Researcher: The target is a regulatory LuxR-family protein from Actinomycetes, and the binder is a nanobody.
Target sequence: MTEREREVLSLIARGLSNKEICDHLHVGHGTVKTHIGHLLAKLHARDRAQLVIAAYESNLVQPRRRFGTLPAE
Starting nanobody sequence: QVQLVESGGGLVQAGGSLRLSCTASGYTFGISLMAWYRQAPGKERELVAAILDDGRTGYADSVKGRFTISRDNTKNTVSLQMDSLKPEDTAVYYCNAIRSSSDGEDDKQFWGQGTQVTVSS

Backbone model:
Amino acid sequence: MTEREREVLSLIARGLSNKEICDHLHVGHGTVKTHIGHLLAKLHARDRAQLVIAAYESNLVQPRRRFGTLPAE
Amino acid sequence: QVQLVESGGGLVQAGGSLRLSCTASGYTFGISLMAWYRQAPGKERELVAAILDDGRTGYADSVKGRFTISRDNTKNTVSLQMDSLKPEDTAVYYCNAIRSSSDGEDDKQFWGQGTQVTVSS
């Protein structure tokens, strides 16, 4: 999982919409949709709701914790 | 259109308990996740707890063991039992619901108005 994908996942877990994610990262809707598609595949999630749960079940997105062993891209 | 109505917030002493409730109404077909978020002044909004329609749950580390999320799919109601409250739990708590989309289009998220929880020491 890339650093940008981790950023998108953290914003999803914080409840940001796709538009809010675009604004936060200064990227277009197509880019955000592509990142979400990659997250769905990598985390075996069927939809955004499952991404939220997967983020917290795996401790990928916590206020004081990151998945620090993931490769940087 | 989905409407979320929260209740149960208020002022409580540290160590006390509160129970938040949120009911979804309107077109509730396809709501897969219901969740509680919170935001304290000067801080970013953070997830407190979430529950899927199949019963899977997620909790922020800061509330594990103290908060319990539950869901009644028949009534489209999510509840958050908050025990052993601390001053740092003081925030506006927001109910959130996500309608699933299988095609990767824009998510449909719905938010309540928020309910204040204040924990005094």

Modeller: No binding has been tested in a laboratory: the structures, and every effect on affinity we discuss, are computed.

Researcher: The first step changes serine 32 to threonine, in the binder's first binding loop, CDR1. How does it compare with the baseline, the best design so far?

Modeller: Predicted affinity stays about the same, so the starting design remains the baseline. Ser32 has only light contact with the target's Asp47 and Ala49, and Thr32 has the same. Both side chains are small, uncharged and carry a hydroxyl, which probably explains why so little changes.

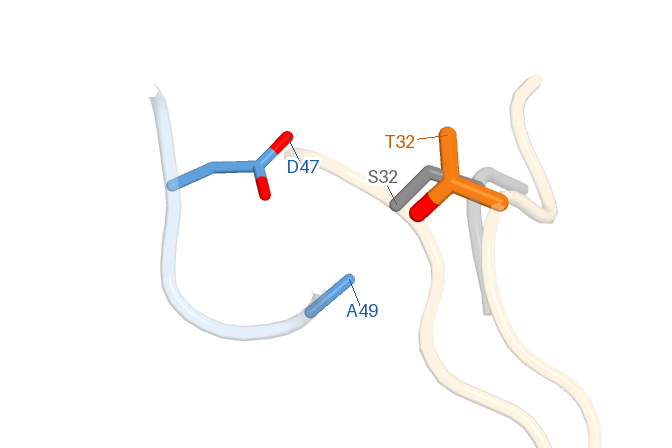
Serine 32 to threonine, near target residues Asp47 and Ala49, with the old side chain in gray, the new one in orange and the target in blue. In every panel, a dashed line is a polar contact in that particular model; the text counts only contacts that most of the models share.

Researcher: The next step makes two changes: leucine 33 to tryptophan in CDR1, and threonine 57 to lysine in CDR2. What happens?

Modeller: Predicted affinity decreases sharply, and the baseline is kept. In the baseline, Leu33 rests against the target's Ala49, Val52 and Ile53, a greasy patch, while Thr57 only grazes Ile53 and Glu57. With both changes, the model finds no pose it can trust, so there are no new contacts to interpret. Tryptophan may be too bulky for the space leucine fills, but the paired step can't separate its effect from lysine's.

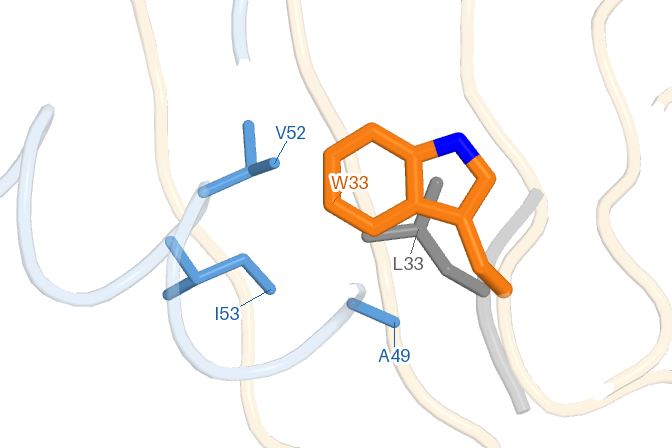
Leucine 33 to tryptophan, with target residues Ala49, Val52 and Ile53.

Researcher: Now glutamate 105 to leucine, in CDR3. Glu105 forms a salt bridge with the target's Lys33. What does the change do?

Modeller: It increases predicted affinity, and the new design becomes the baseline. The salt bridge goes, but Leu105 lies against the target's Lys33 and Ile36, and its backbone hydrogen-bonds to Asn18. Next door, Asp106 also gains a hydrogen bond to Asn18. There are losses elsewhere, including the hydrogen bond from Ser100 to the target's Asp47. The likely reason for the gain is that a greasy side chain suits Ile36 better than a charged one does.

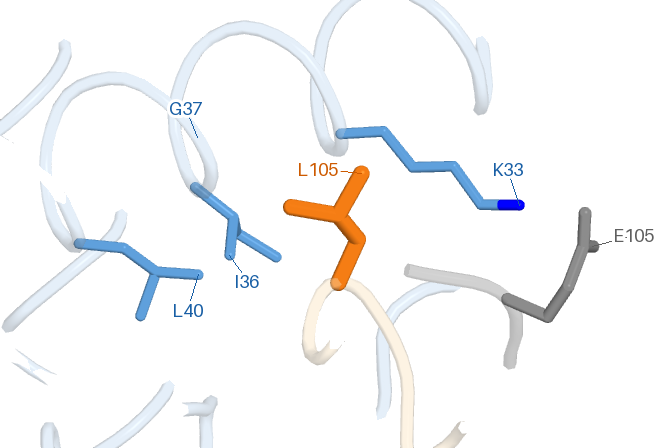
Glutamate 105 to leucine, with the old binder laid onto the new pose and target residues Lys33, Ile36, Gly37 and Leu40 shown.

Researcher: This step pairs serine 32 to arginine, in CDR1, with aspartate 54 to glycine, in CDR2. How does the pair fare?

Modeller: Predicted affinity increases again, and both changes carry forward into the baseline. Where Ser32 made only light contact, Arg32 forms a salt bridge with the target's Asp47, although it also sits near the like-charged Arg46. Residue 54 has no lasting contact with the target before or after. Ser100 regains its hydrogen bond to Asp47. Opposite charges meeting at Asp47 could account for the gain, but this step alone can't divide the credit between the two changes.

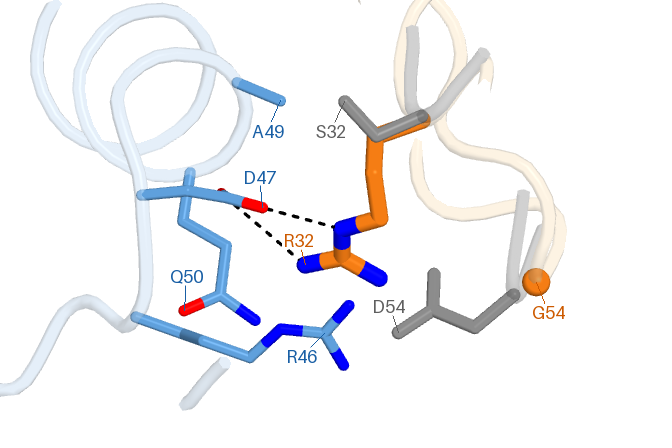
Serine 32 to arginine and aspartate 54 to glycine, with target residues Arg46, Asp47, Ala49 and Gln50.

Researcher: Back to CDR3, with leucine 105 to phenylalanine. Does an aromatic side chain suit this spot?

Modeller: Not in the model: predicted affinity decreases, and Leu105 stays in the baseline. Leu105 rests against the target's Ile36 while its backbone hydrogen-bonds to Asn18. Phe105 has neither contact and lies against Lys33 instead. Both residues are greasy, so the larger, flat ring probably fits less well beside Ile36.

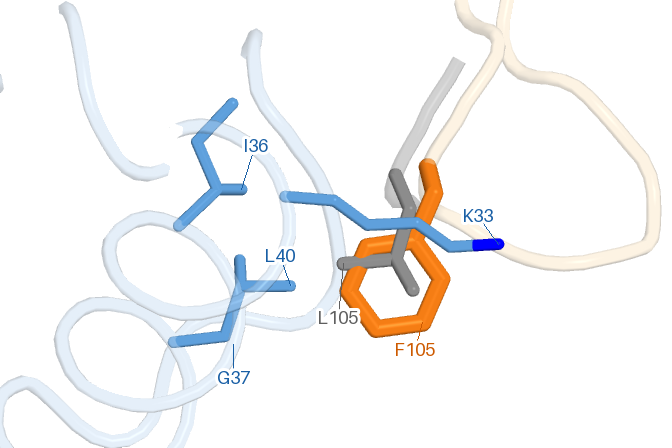
Leucine 105 to phenylalanine, with target residues Lys33, Ile36, Gly37 and Leu40.

Researcher: Next is glycine 58 to valine, in CDR2. Gly58 has no side chain to offer and only grazes the target's Ile53. What does valine do there?

Modeller: Predicted affinity increases, so Val58 joins the baseline. It nestles against the target's Ile53, Tyr56 and Glu57, while Leu47 in the binder's framework gives up its contact with Val52. The gain probably comes from adding a greasy side chain where Ile53 and Tyr56 offer greasy surface.

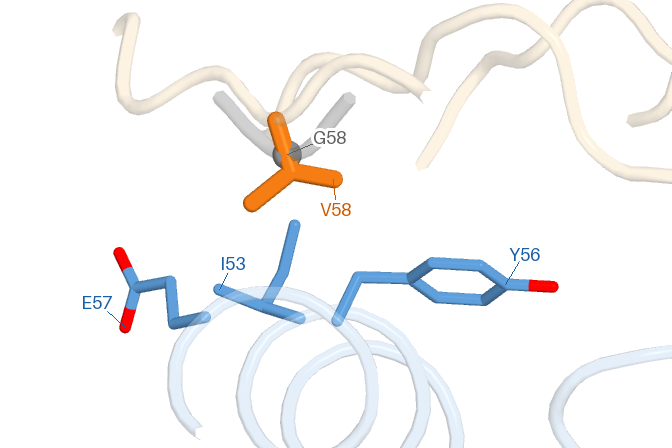
Glycine 58 to valine, with target residues Ile53, Tyr56 and Glu57.

Researcher: Leucine 52, also in CDR2, sits against the target's Ala49 and Ile53. What if it changes to valine?

Modeller: Predicted affinity decreases, and the baseline keeps Leu52. Val52 still touches the target's Ile53 but no longer reaches Ala49. Valine is just as greasy as leucine but smaller, so lost reach is the likely reason.

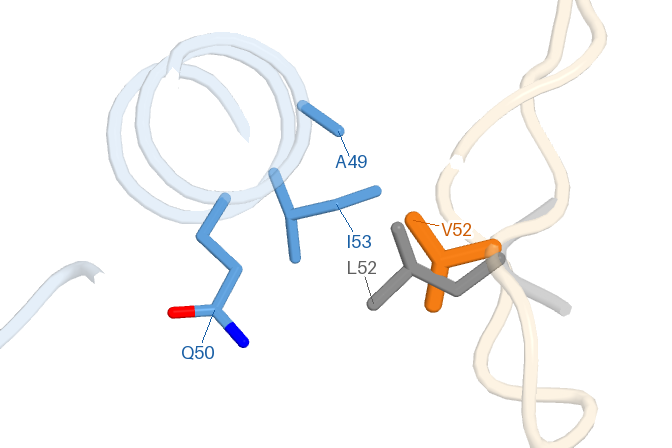
Leucine 52 to valine, with target residues Ala49, Gln50 and Ile53.

Researcher: And the same swap in CDR1, leucine 33 to valine, this time on its own?

Modeller: The drop in predicted affinity is large, and Leu33 stays in the baseline. Leu33 covers the target's Ala49 and Ile53; Val33 keeps Ala49 and loses Ile53. Val58 also lets go of Glu57, and Gln109 of Arg48. As at position 52, the smaller side chain probably leaves part of the greasy patch uncovered.

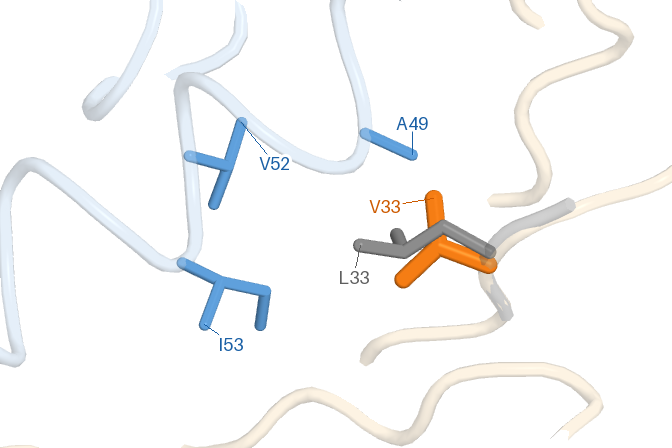
Leucine 33 to valine, with target residues Ala49, Val52 and Ile53.

Researcher: Now CDR3 again: aspartate 107 to threonine. Asp107 lies against the target's Arg48 and hydrogen-bonds to that residue's backbone. What follows?

Modeller: Predicted affinity falls a long way, so the baseline is unchanged. Thr107 still touches the target's Arg48, but the hydrogen bond is gone. Nearby, Ser100 no longer rests against Asp47, and Gln109 loses its hydrogen bond to the backbone of Leu16. Threonine is polar but uncharged, so the missing negative charge beside Arg48 may be part of the cause.

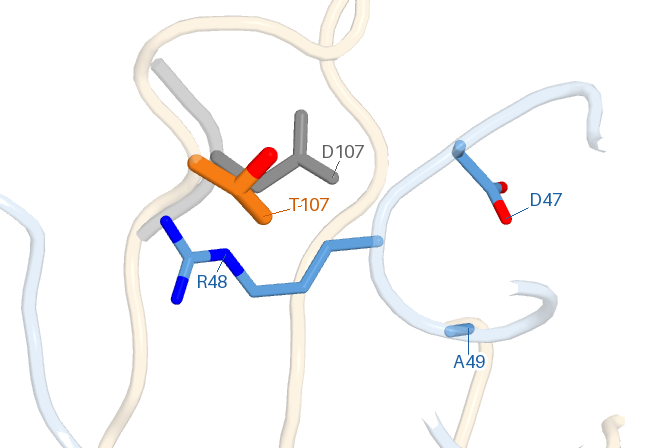
Aspartate 107 to threonine, with target residues Asp47, Arg48 and Ala49.

Researcher: What if the charge at that position is reversed, with aspartate 107 to arginine?

Modeller: Again predicted affinity decreases greatly, and Asp107 remains in the baseline. Arg107 has no lasting contact with the target, so both the hydrogen bond and the packing at the target's Arg48 disappear. Gln109 also loses its hydrogen bond to the backbone of Gly15. Two positive charges repel, which probably keeps Arg107 away from Arg48.

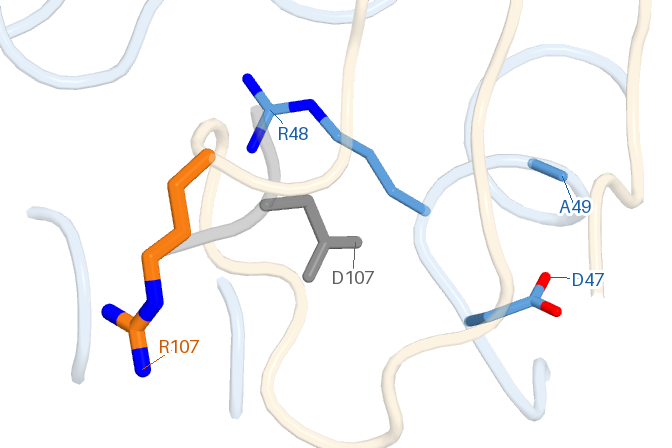
Aspartate 107 to arginine, with target residues Asp47, Arg48 and Ala49.

Researcher: This step takes arginine 32 in CDR1 back to serine, leaving glycine at 54. What does that show?

Modeller: Predicted affinity decreases, so Arg32 stays. Ser32 returns to light contact with the target's Asp47 and Ala49, and the salt bridge with Asp47 is lost. Because residue 54 isn't touched, this isolates position 32: arginine itself helps in the current design, probably through its charge opposite Asp47. What Gly54 contributes remains unknown.

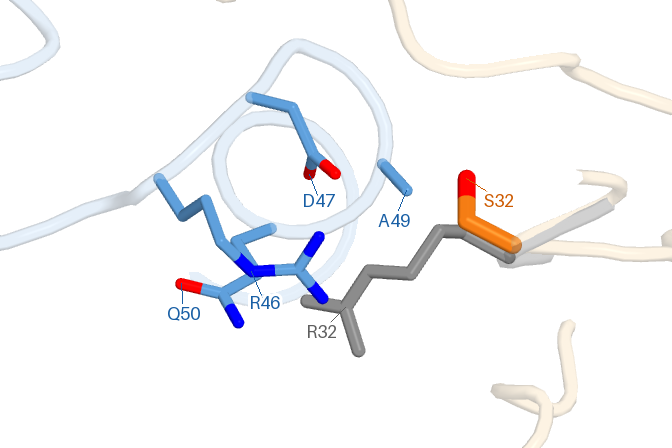
Arginine 32 to serine, with target residues Arg46, Asp47, Ala49 and Gln50.

Researcher: Two changes together now: leucine 33 to valine in CDR1, and isoleucine 98 to glutamine in CDR3. How does the pair do?

Modeller: It brings a large decrease in predicted affinity, and the baseline stands. Val33 again loses the target's Ile53, while Gln98 only brushes Arg48, Ala49 and Val52, where Ile98 rests firmly against Arg48. Asp107 gains a salt bridge with Arg48 but gives up its hydrogen bond to that residue's backbone. Valine at 33 causes a large drop by itself, so the pair doesn't reveal how much glutamine adds.

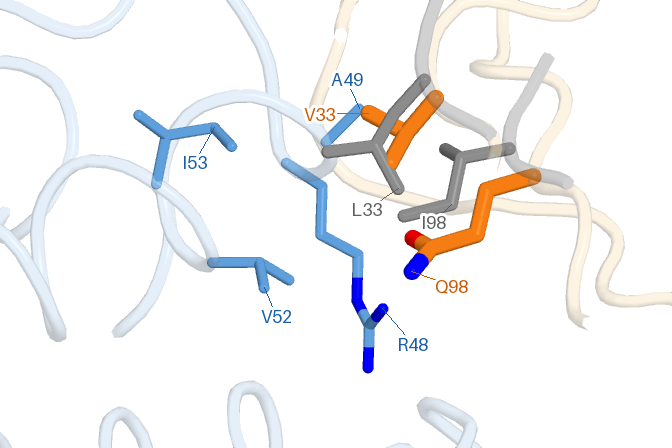
Leucine 33 to valine and isoleucine 98 to glutamine, with target residues Arg48, Ala49, Val52 and Ile53.

Researcher: Another pair, both in CDR3: arginine 99 to leucine and serine 102 to aspartate. Neither original residue has a lasting contact with the target. Does the pair matter?

Modeller: Yes, predicted affinity decreases, and neither change is kept. The new residues don't hold on to the target either. The differences lie around them: Ser100 loses its contacts with the target's Asp47, while Asp106 gains a salt bridge with Lys33. The loop may be settling differently, but the contacts don't clearly explain the result, and the two changes can't be told apart.

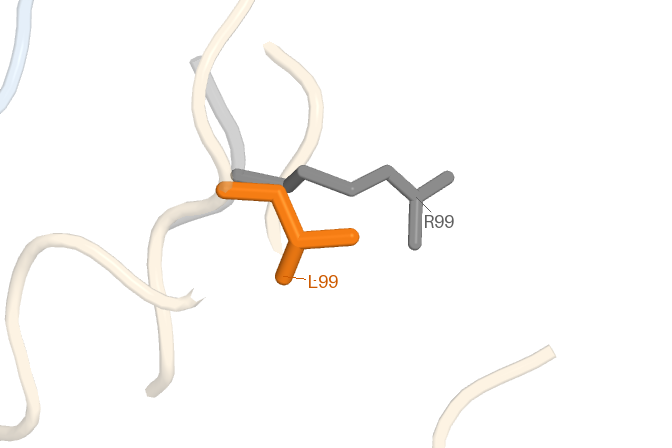
Arginine 99 to leucine, with no target residue close enough to be drawn.

Researcher: Next, arginine 32 to serine in CDR1 is combined with glutamine 109 to aspartate in CDR3. What is the effect?

Modeller: Predicted affinity drops heavily, and the baseline is kept. Ser32 again lacks the salt bridge with the target's Asp47. Gln109 hydrogen-bonds to the backbones of Gly15 and Leu16 and lies against Arg48; Asp109 only skims Gly15 and Ser17. Serine at 32 alone costs less than this pair, so aspartate at 109 probably adds to the harm, perhaps because its shorter side chain can't keep those hydrogen bonds.

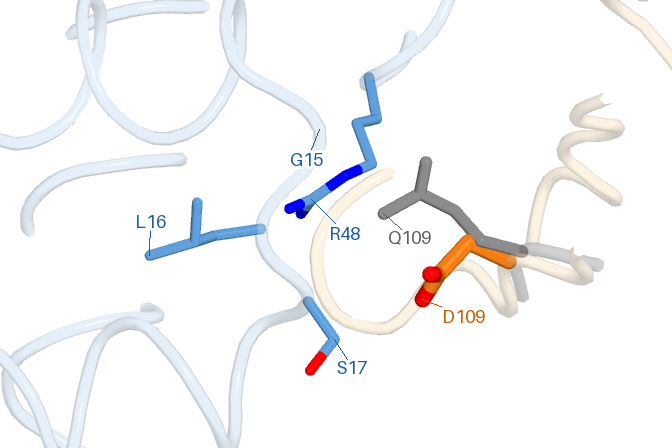
Glutamine 109 to aspartate, with target residues Gly15, Leu16, Ser17 and Arg48.

Researcher: Position 107 once more: aspartate to glutamine, which is polar but uncharged. Is that enough?

Modeller: Not by this prediction: affinity is expected to decrease, though less than with threonine or arginine, and Asp107 stays. Gln107 does keep the hydrogen bond to the backbone of the target's Arg48, and it touches Asp47 as well. Yet Ser100 loses its own contacts with Asp47, and Gln109 its hydrogen bond to Leu16. Since the direct contacts survive, the lost negative charge near Arg48 is a plausible reason.

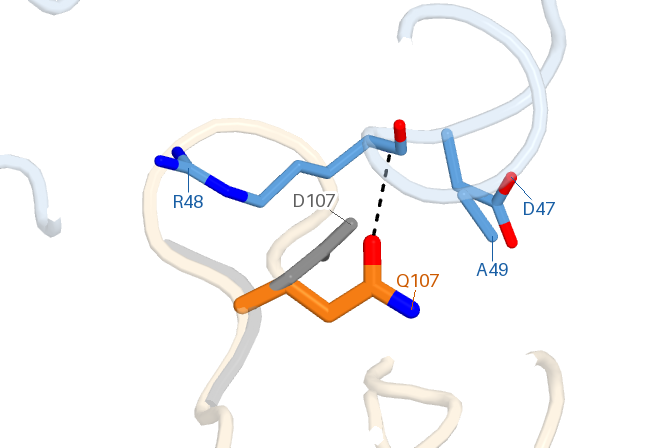
Aspartate 107 to glutamine, with target residues Asp47, Arg48 and Ala49.

Researcher: And glutamine 109 to phenylalanine, still in CDR3?

Modeller: Predicted affinity decreases strongly, leaving the baseline as it is. Phe109 rests against the target's Gly15 and Arg48, but the hydrogen bonds to the backbones of Gly15 and Leu16 are gone. Arg45 in the framework also loses its hydrogen bond to Gly15. Phenylalanine's side chain has no polar group to replace those bonds, and the added packing doesn't seem to make up for them.

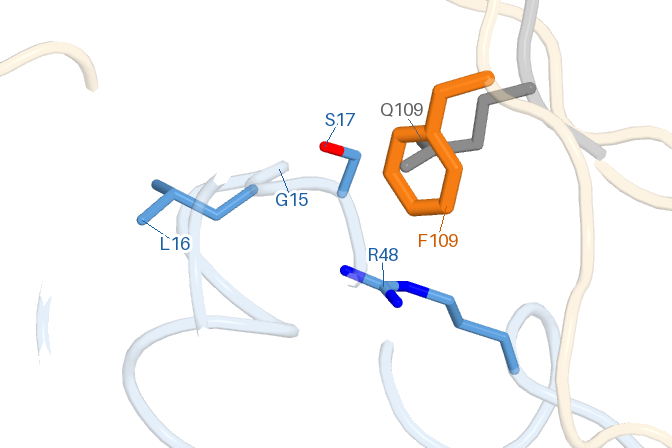
Glutamine 109 to phenylalanine, with target residues Gly15, Leu16, Ser17 and Arg48.

Researcher: In CDR2, leucine 52 to arginine trades a greasy side chain for a long, charged one. How does it compare?

Modeller: Predicted affinity decreases, and Leu52 holds its place in the baseline. Arg52 still touches the target's Ile53 and adds Gln50, but it loses Ala49 and comes near Arg46. Repulsion between the like charges, along with the poorer match to a greasy patch, probably explains the decline.

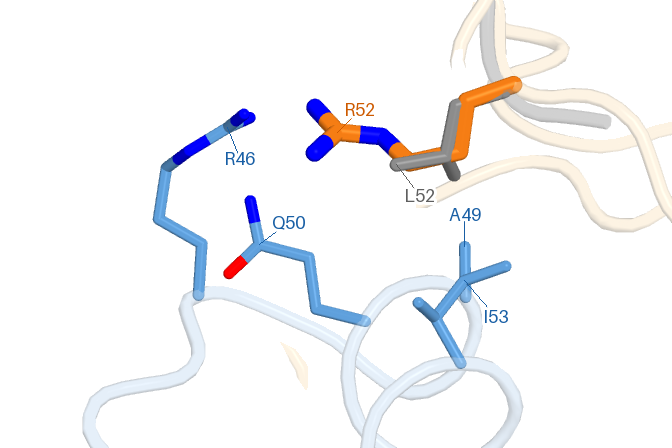
Leucine 52 to arginine, with target residues Arg46, Ala49, Gln50 and Ile53.

Researcher: Now isoleucine 98 to tyrosine, in CDR3. What does the larger aromatic residue do?

Modeller: It lowers predicted affinity by a large margin, so Ile98 stays. Tyr98 lies against the target's Arg48 just as Ile98 does, so its own contacts don't explain the loss. Gln109, however, gives up its hydrogen bond to Leu16 and its contact with Arg48. The bulkier side chain may be disturbing that neighbour.

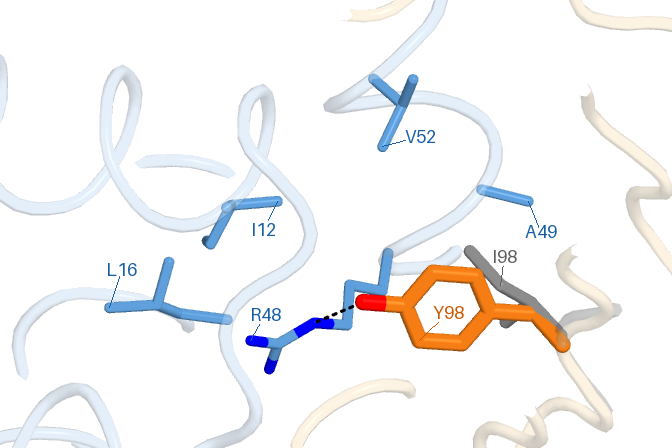
Isoleucine 98 to tyrosine, with target residues Ile12, Leu16, Arg48, Ala49 and Val52.

Researcher: Which design finishes as the best?

Modeller: The baseline set by valine 58, which also carries arginine 32, glycine 54 and leucine 105. Its predicted affinity is far higher than the starting design's.
Final nanobody sequence: QVQLVESGGGLVQAGGSLRLSCTASGYTFGIRLMAWYRQAPGKERELVAAILDGGRTVYADSVKGRFTISRDNTKNTVSLQMDSLKPEDTAVYYCNAIRSSSDGLDDKQFWGQGTQVTVSS

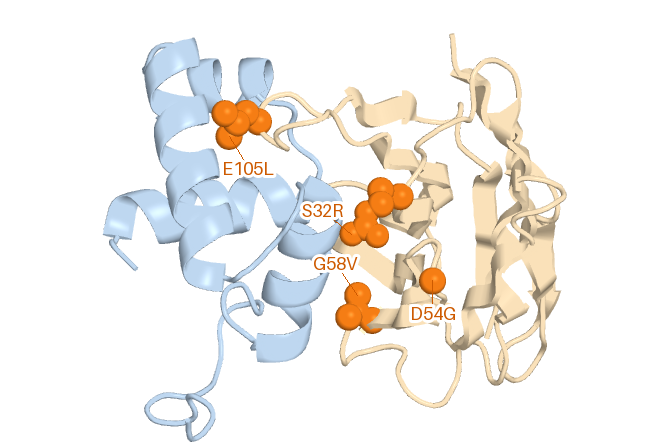
The whole final complex, with the target in pale blue, the binder in pale orange and the side chains that differ from the start as orange spheres.

Researcher: So what does this target want from a binder?

Modeller: The predictions favor greasy side chains of the right size over the patch formed by the target's Ala49, Ile53 and Tyr56. That means leucine at 33 and 52, where valine does worse, and valine rather than glycine at 58. Leucine also suits 105, beside Ile36, better than glutamate or phenylalanine. Isoleucine is favored over tyrosine at 98; glutamine there is tested only alongside a harmful change.

Charge matters around the target's Asp47 and Arg48. Arginine at 32 suits Asp47, and aspartate at 107 suits Arg48 better than threonine, glutamine or arginine. At 109, glutamine's hydrogen bonds to the backbones of Gly15 and Leu16 appear worth protecting: phenylalanine loses them, and aspartate seems to as well, though it is tried only in a pair.

In the framework, Tyr37, Glu44 and Arg45 hold the target around Ala13, Arg14 and Gly15. No step tests them, so leaving them alone is simply the cautious choice.

The things to avoid are trimming the leucines, placing positive charge at 52 or 107, and assuming that a bigger or aromatic side chain will bind better. Residues that don't touch the target deserve care too, since the paired change at 99 and 102 lowers predicted affinity without a clear cause.